User: The target is a bacterial DUF1108 family protein, or possibly one domain of it, and the binder is an antibody Fv.

Target sequence: MYYKTDDVCQKIINVDGFDFRLRVKKRAYSVEIVVLDHEGNSIDGILVSDENDLYTALDILKQSIYEWIGY

Starting design: VH: QVQLVQSGAEVKKPGASVKVSCKASGYTSTVRFLHWVRQAPGQRLEWMGDILLSSGGTGYNQKFKGRVTITRDTSASTAYMELSSLRSEDTAVYYCARAKNFYLDSWGQGTLVTVSS VL: DIVMTQSPLSLPVTPGEPASISCRSRQSLLRSDGDTLLAWYLQKPGQSPQLLIYKVSNRFSGVPDRFSGSGSGTDFTLKISRVEAEDVGVYYCFQHLDDPPTFGGGTKLEIK

Co-folded model of the target and the binder:
């Protein structure tokens, strides 16, 4: 069994009255950002190789959350 | 309903560079990342790198170590992949693909690049 | 890089019969949130790859229900319950758990 070790930061965000979890994980060559619902299921994720793109990635993920909510 | 259309086939000599374009059409607001993947004859698909179109931020497979450059023109919903110092083993079909949630769900038609002396 | 190994390399099948394709990764593809980042692609003759299955078992939009995926950890299987002529091509497994993302070597499905 392979055990994962992560440099992981998590943050609760609120979108349209609903709480979601952002999980940010640094990979060897990139930064992974995943949006999770309240049950821990992933809704969407994005991989950026330049840490300066984190705010842009968050805006994109918020758009995905809006689409997920409206369904 | 995103379509990715790539530039045409190219023939190059060793040591030259090639620049392949990939233009998104249709519902282009859903095209956030474009990835480049190549397939040499008889070989598996190999990821080369990607670009976030809104910022121009890029990531690269270290295998290509400074030979690949990915750029974009946001006004044209277009990404470019340039591979320099070409070798015969770079002969391959080069694909662009849209990424969503860690998978490539729409692919361009491919661009054959032939490197021969 | 995470090495992805497929078997068989070539799979001749009679139309209407089932097919099963195996993929093994050298490392677990399980992410800490419980997602397993394993996908399957089909490349039909003369065409670009197309996504069939993501996250082990989820069929992509428009993919017929005769395609199913299963597995966990390091061992994965793509099954076609009844092979049709349009299913010929090369099947690739793919991981995006770690950088760089990598593909399997491919399994060529043929009608015999």
């Amino acid at each position: 069994m392979y055990y994962k070790t992560d440099d992981v930061c998590q943050k609760i965000i609120n979108v349209d009255g609903f709480d979601f979890r952002l999980r940010v994980k640094k990979r060897a060559y990139s930064v992974e950002i995943v949006v999770l619902d309240h049950e821990g299921n992933s809704i969407d994720g994005i991989l950026v190789s330049d840490e300066n793109d984190l705010y842009t990635a968050l805006d994109i993920l918020k758009q995905s959350i809006y689409e997920w909510i409206g369904y | 309903q995103v379509q990715l259309v790539q530039s045409g086939a190219e023939v190059k000599k060793p040591g030259a560079s090639v620049k392949v374009s990939c233009k998104a059409s249709g519902y282009t607001s859903t095209v956030r990342f474009l990835h480049w993947v190549r397939q040499a004859p008889g070989q598996r698909l190999e990821w080369m790198g990607d670009i976030l179109l809104s910022s121009g931020g890029t990531g690269y497979n270290q295998k290509f170590k400074g030979r690949v450059t990915i750029t974009r023109d946001t006004s044209a919903s277009t990404a470019y992949m340039e591979l320099s110092s070409l070798r015969s083993e770079d002969t391959a079909v080069y694909y662009c693909a849209r990424a969503k949630n860690f998978y490539l769900d729409s692919w361009g038609q491919g661009t054959l690049v032939t490197v021969s002396s | 890089d995470i090495v992805m190994t497929q078997s068989p390399l070539s799979l001749p099948v009679t139309p209407g019969e089932p097919a099963s394709i195996s993929c093994r990764s050298r490392q677990s593809l399980l992410r800490s949130d419980g997602d397993t980042l394993l996908a399957w692609y089909l490349q039909k003759p003369g065409q670009s790859p197309q996504l069939l299955i993501y996250k082990v078992s989820n069929r992509f939009s428009g993919v017929p229900d005769r395609f199913s995926g299963s597995g966990s950890g390091t061992d994965f299987t793509l099954k076609i319950s009844r092979v049709e002529a349009e299913d010929v091509g090369v099947y690739y497994c793919f991981q995006h758990l770690d950088d760089p993302p990598t593909f399997g070597g491919g399994t060529k499905l043929e009608i015999k």

Where is the site?

Expert: It centres on a target strand running from I43 to V48, flanked by R23, E32 and V34, the R27–S30 loop, and a helix carrying T56, I60 and S64. Numbering runs sequentially along each chain, not by an antibody scheme. All structures and changes in binding here are computed rather than measured.

User: In CDR-H3, heavy-chain N101 touches target D44 and hydrogen-bonds to G45's backbone, while F102 rests on E32, V34, G45 and L47. Should N to Q at position 101 with F to K at position 102 be avoided?

Expert: Yes, predicted binding drops. The mutant has no reliable pose. Lysine probably suits that largely nonpolar patch poorly, but either edit could be responsible.

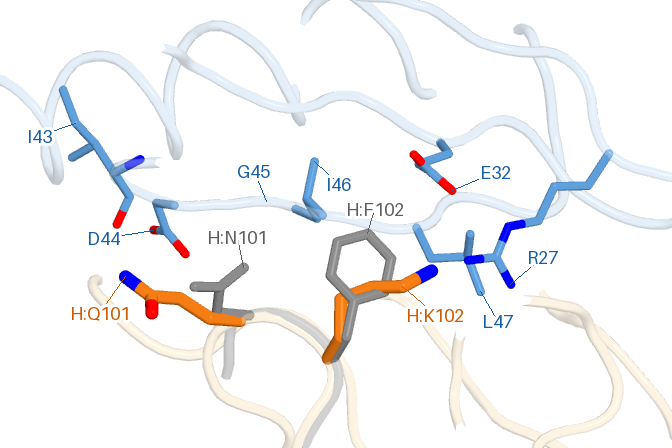
Heavy-chain N to Q at 101 and F to K at 102 are overlaid on the earlier pose near target D44, G45 and L47, with old side chains gray, new ones orange and target residues blue. Here and below, any dashes link polar atoms that lie close in one sampled model; the text goes by what most predictions agree on, which may be fewer bonds.

User: Heavy-chain S54, in CDR-H2, grazes target T56. Is the mutant with S to V at position 54 worse than the starting design?

Expert: No, it is predicted to be better and becomes the current lead. Valine also only grazes T56, so the contacts don't explain the gain.

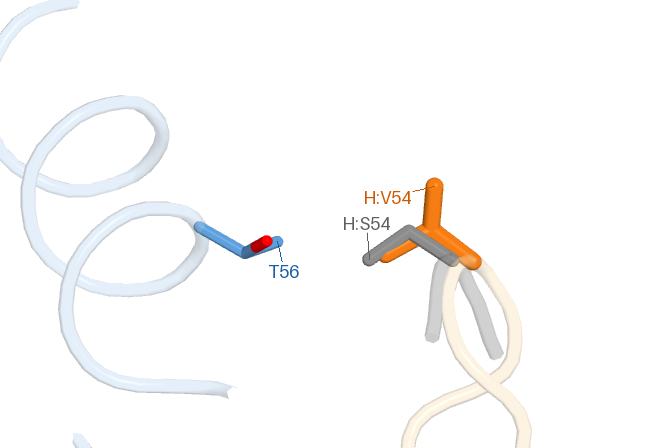
Heavy-chain S to V at 54 is shown beside target T56.

User: Heavy-chain F33, in CDR-H1, leans on target I46. Light-chain D99, in CDR-L3, salt-bridges R27 and contacts Y29 and S30. Gain, loss or no change from F to N at position 33 with D to Y at position 99?

Expert: A predicted gain, and both carry forward. N33 skims target I46, L47 and V48. Y99 gives up the salt bridge but lies against S30 and L47–S49, hydrogen-bonding to L47's backbone. Broader strand coverage may help, though neither edit is isolated.

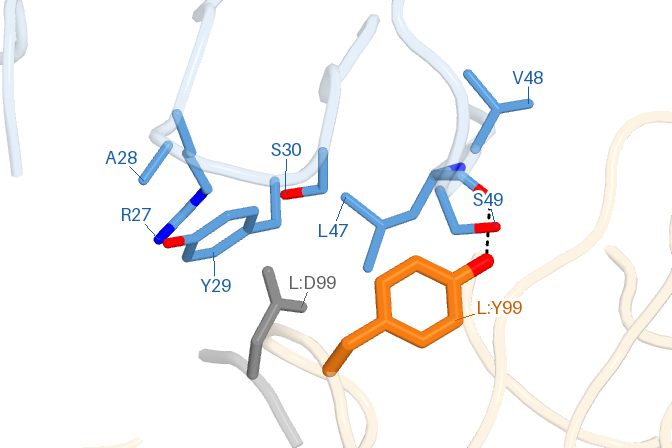
Light-chain D to Y at 99 is shown among target R27–S30 and L47–S49.

User: Heavy-chain R32 salt-bridges target D44, hydrogen-bonds to G45's backbone and rests against I60. Would R to K at position 32 hurt the binder's grip?

Expert: Yes, modelled binding weakens greatly. Lysine touches I60 and Q63 but loses both polar links. Charge alone seems insufficient without arginine's reach and multiple hydrogen-bond donors.

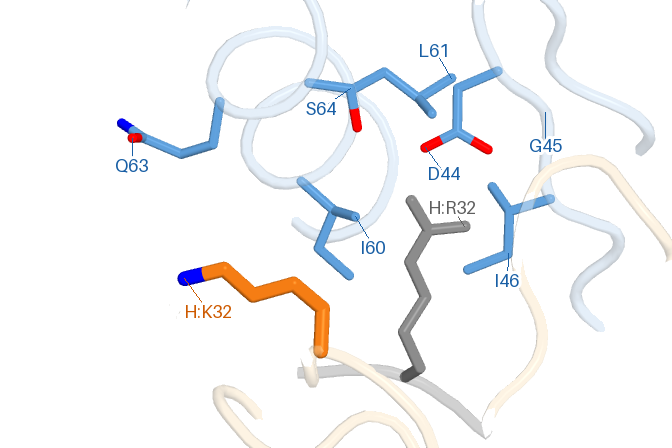
Heavy-chain R to K at 32 is shown near target D44, G45, I60 and Q63.

User: Heavy-chain N33 skims target I46–V48, heavy-chain V54 now rests on T56, and light-chain D98 bonds to R27 and S30. Should we avoid combining N to L at position 33, V to H at position 54 and D to H at position 98?

Expert: Yes, predicted binding falls sharply. L33 sits against I46, both histidines make only faint contact, and heavy-chain R32 loses D44 and G45. Lost salt bridges may matter, but no single edit can be blamed.

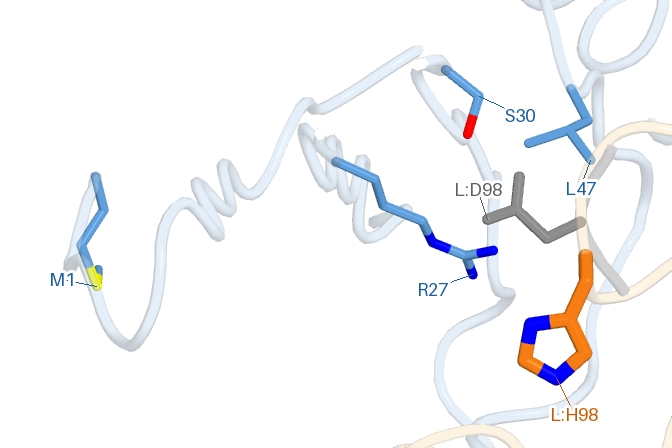
Light-chain D to H at 98 is shown near target R27, S30 and L47.

User: Given heavy-chain N33's faint contact with the strand, is the mutant with just N to A at position 33 worse than the current lead?

Expert: Yes, it is predicted to be far worse. Alanine only brushes target I46, and neighbouring heavy-chain R32 loses its bond to G45. Asparagine may help position this loop along the strand.

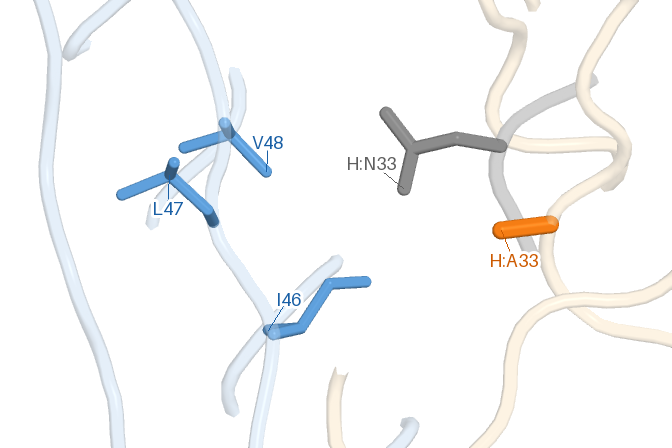
Heavy-chain N to A at 33 is shown beside target I46, L47 and V48.

User: Heavy-chain F102 covers target E32, V34 and G45–L47. Gain, loss or no change from F to K at position 102 alone?

Expert: A large predicted loss, with no dependable pose. The patch probably needs a flat, nonpolar ring, which a flexible charged chain cannot replace.

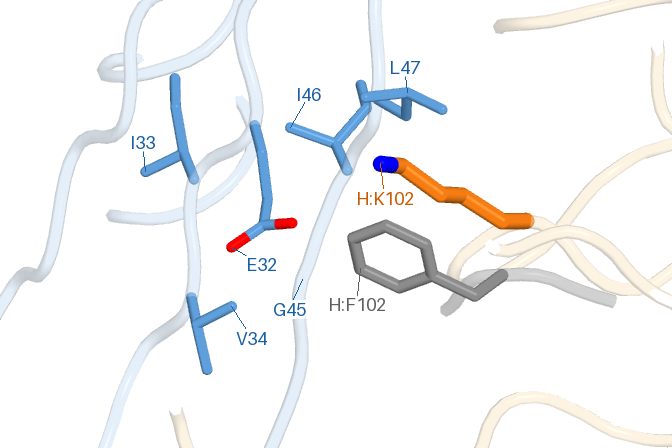
Heavy-chain F to K at 102 is overlaid on the earlier pose near target E32, V34 and G45–L47.

User: Heavy-chain S55 hydrogen-bonds to target D53, and light-chain K55 just reaches S42. Would heavy-chain S to Y at position 55 with light-chain K to T at position 55 hurt the grip?

Expert: Yes, predicted binding is much weaker, and no convincing pose emerges. Tyrosine may be too bulky beside D53, but the light-chain edit could contribute.

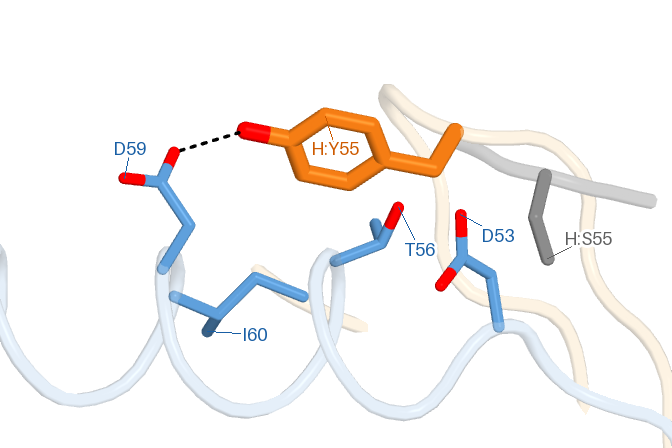
Heavy-chain S to Y at 55 is shown near target D53, T56 and I60.

User: Heavy-chain F102 covers its patch, light-chain D35 hydrogen-bonds to target S42, and light-chain Y99 lies along L47–S49. Should F to Y at position 102, D to H at position 35 and Y to R at position 99 be avoided together?

Expert: Yes, computed binding drops steeply. The pose shifts, and Y102 keeps no consistent contact. H35 touches S42 without the bond, while R99 bonds to L47's backbone and S49. The patch may not tolerate an added hydroxyl, though these edits are confounded.

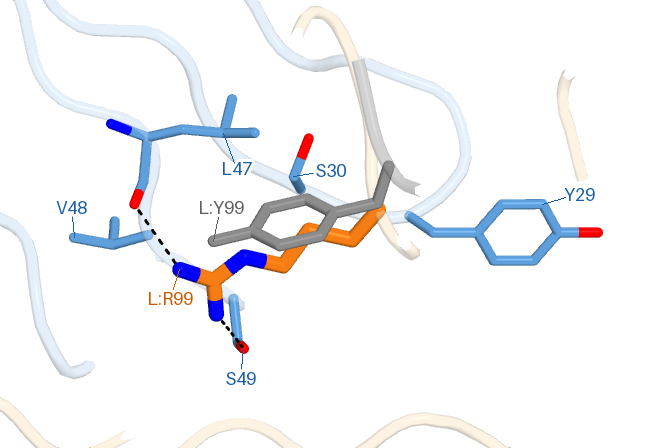
Light-chain Y to R at 99 is shown near target S30 and L47–S49.

User: Light-chain S32, in CDR-L1, hydrogen-bonds to target R23. Is the mutant with S to Y at position 32, plus F to N at position 102 on the heavy-chain patch contact, worse than the current lead?

Expert: Yes, it is predicted to be much worse. Y32 spreads over target R23, K25, E32 and V34, but N102 scarcely touches the patch. Losing the phenyl ring probably outweighs those additions.

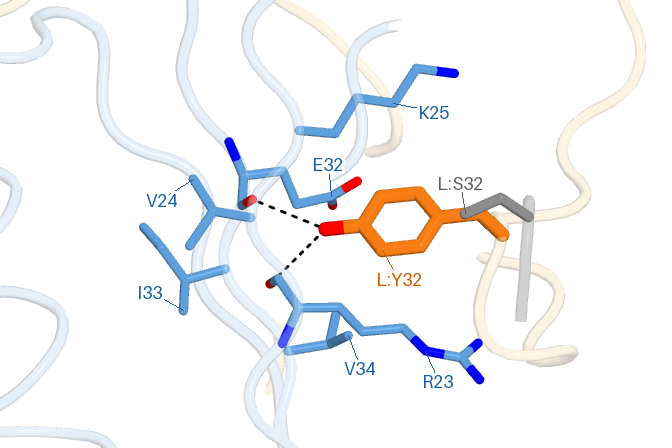
Light-chain S to Y at 32 is shown against target R23, K25, E32 and V34.

User: Heavy-chain T58 bonds through its backbone to target S49, light-chain V56 has no lasting contact, and light-chain Y99 lies along the strand. Gain, loss or no change from T to A at position 58, V to L at position 56 and Y to D at position 99?

Expert: A predicted gain, making this the current lead. A58 grazes S49 and L56 stays clear. D99 regains the R27 salt bridge and bonds to Y29 and S30, while heavy-chain N33 now bonds to L47's backbone. This polar network may explain it, but credit cannot be divided. The reversal also suggests tyrosine was not essential to the earlier gain.

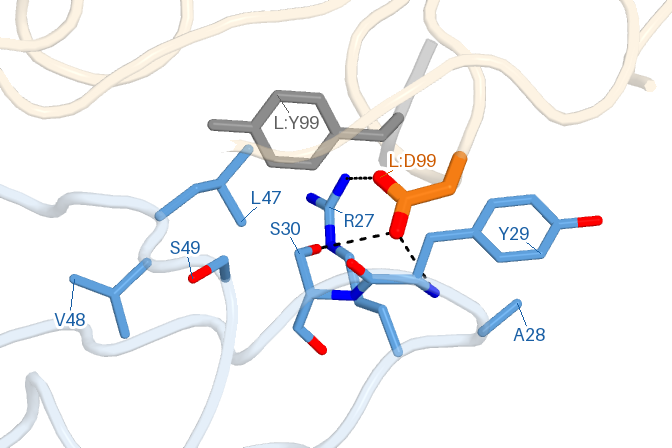
Light-chain Y to D at 99 is shown near target R27–S30 and L47.

User: Light-chain R31 salt-bridges target E32 and touches V34, but sits against the similarly charged R23. Would R to D at position 31 hurt the grip?

Expert: Yes, it is expected to weaken binding. Aspartate pairs with R23 but gives up E32 and V34. Those contacts apparently matter more than relieving the repulsion.

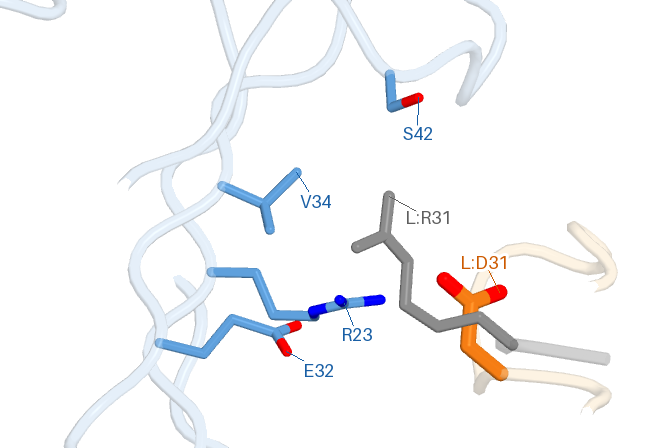
Light-chain R to D at 31 is shown near target R23, E32 and V34.

User: Light-chain D35 bonds to target S42, L97 bonds through its backbone to R27, and D99 holds the R27–S30 loop. Should we avoid combining D to E at position 35, L to F at position 97 and D to P at position 99?

Expert: Yes, predicted binding declines. E35 touches S42 without bonding, F97 keeps the backbone bond, and P99 merely rests on R27 and L47. Fewer polar links are a plausible cause, though no edit is isolated.

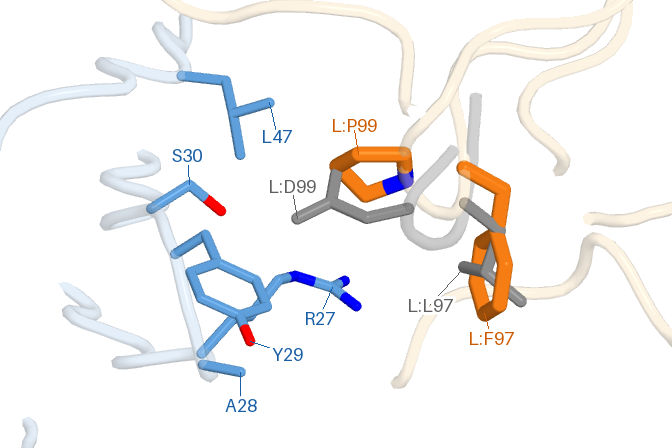
Light-chain D to P at 99 and L to F at 97 are shown near target R27–S30 and L47.

User: Light-chain L30 has no regular target contact. Is the mutant with L to V at position 30 worse than the current lead?

Expert: No, it is predicted to be about equivalent, and is not kept. Valine also stays off the target, which probably explains the tolerance, although neighbouring light-chain R31 loses its salt bridge.

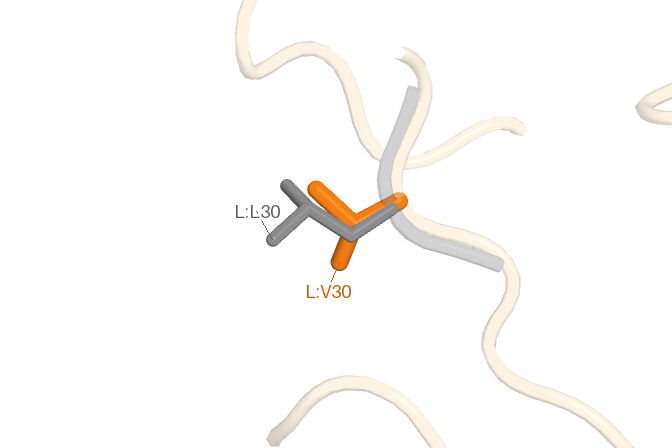
Light-chain L to V at 30 is shown with no target residue close enough to draw.

User: Heavy-chain L104 makes no stable contact, and light-chain R31 holds target E32 and V34. Gain, loss or no change from L to F at position 104 with R to D at position 31?

Expert: A predicted loss. F104 stays off the target, and D31 again pairs only with R23. That resembles the light-chain edit alone, so phenylalanine offers no evident rescue.

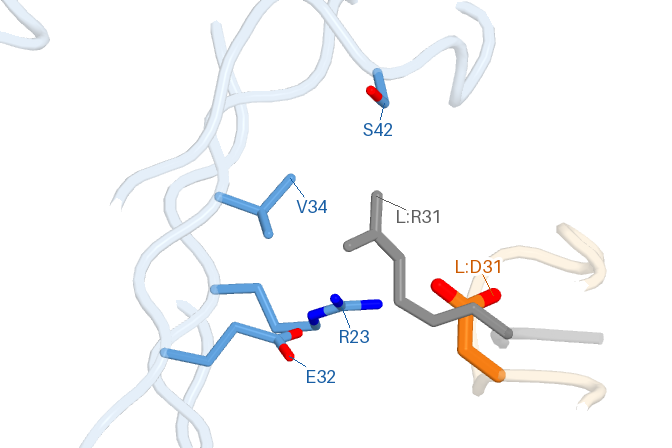
Light-chain R to D at 31 is shown beside target R23, E32 and V34.

User: Heavy-chain L52 brushes target I46, V48, D53, T56 and I60, while light-chain L30 stays clear. Would L to F at position 52 with L to V at position 30 hurt the grip?

Expert: No, predicted binding holds roughly steady, and the current lead stands. F52 presses on those residues and A57, and V30 remains clear. The extra packing brings no apparent benefit.

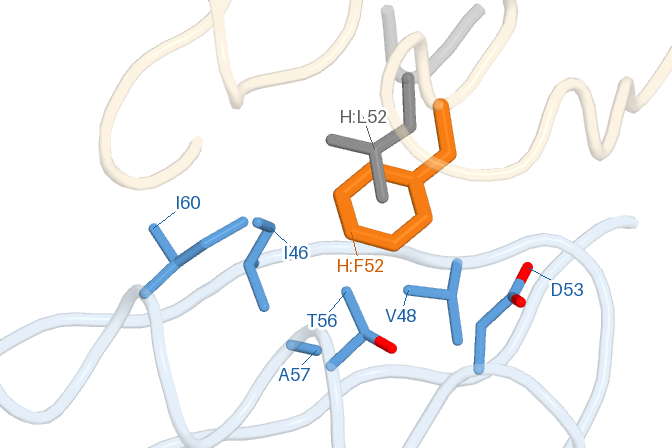
Heavy-chain L to F at 52 is shown among target I46, V48, D53, T56, A57 and I60.

User: Heavy-chain R32 engages target D44, G45, I60 and S64, and heavy-chain L52 brushes the strand and helix. Should R to G at position 32 with L to F at position 52 be avoided?

Expert: Yes, predicted binding plunges. F52 packs as before, but G32 loses hold of the target. Since F52 was tolerated earlier, removing arginine is the likely cause.

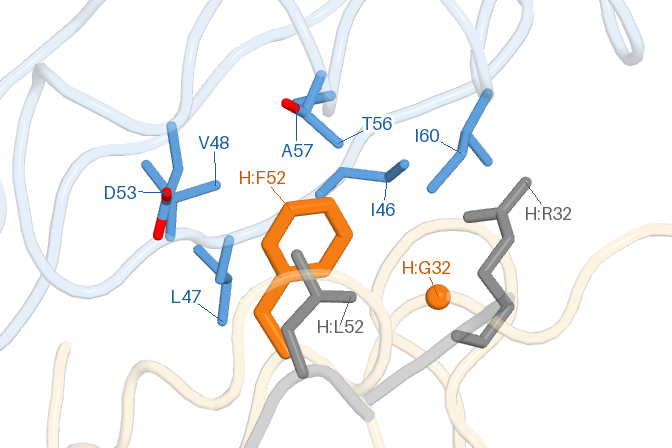
Heavy-chain R to G at 32 and L to F at 52 are shown near target I46–V48, T56 and I60.

User: Which design comes out best overall?

Expert: The current lead, predicted to bind far better than the start. It carries heavy-chain F to N at position 33, S to V at position 54 and T to A at position 58, plus light-chain V to L at position 56.

Final design: VH: QVQLVQSGAEVKKPGASVKVSCKASGYTSTVRNLHWVRQAPGQRLEWMGDILLVSGGAGYNQKFKGRVTITRDTSASTAYMELSSLRSEDTAVYYCARAKNFYLDSWGQGTLVTVSS VL: DIVMTQSPLSLPVTPGEPASISCRSRQSLLRSDGDTLLAWYLQKPGQSPQLLIYKLSNRFSGVPDRFSGSGSGTDFTLKISRVEAEDVGVYYCFQHLDDPPTFGGGTKLEIK

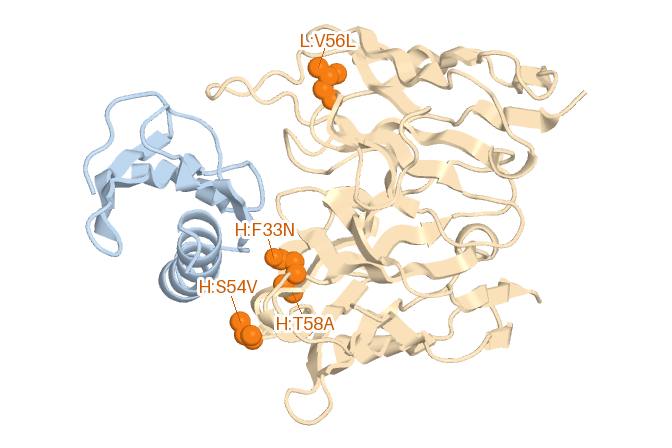
The whole complex shows the target in pale blue, the binder in pale orange and side chains differing from the start as orange spheres.

User: What does this target want from a binder?

Expert: The predictions favor heavy-chain R32 reaching target D44 and G45, and the nonpolar ring of heavy-chain F102 over V34 and G45–L47. Heavy-chain N33 and N101 supply amides for the strand's backbone, S55 offers a small hydroxyl to D53, and valine is preferred to serine at 54. Light-chain R31 spans target E32 and V34, while the carboxylates of light-chain D33, D35 and D99 meet R23, S42 and the R27 loop, though tyrosine is also workable at 99.

The predictions argue against replacing heavy-chain R32, even with lysine, putting charged or polar groups at heavy-chain 102, trimming heavy-chain 33 to alanine, or reversing the charge at light-chain 31.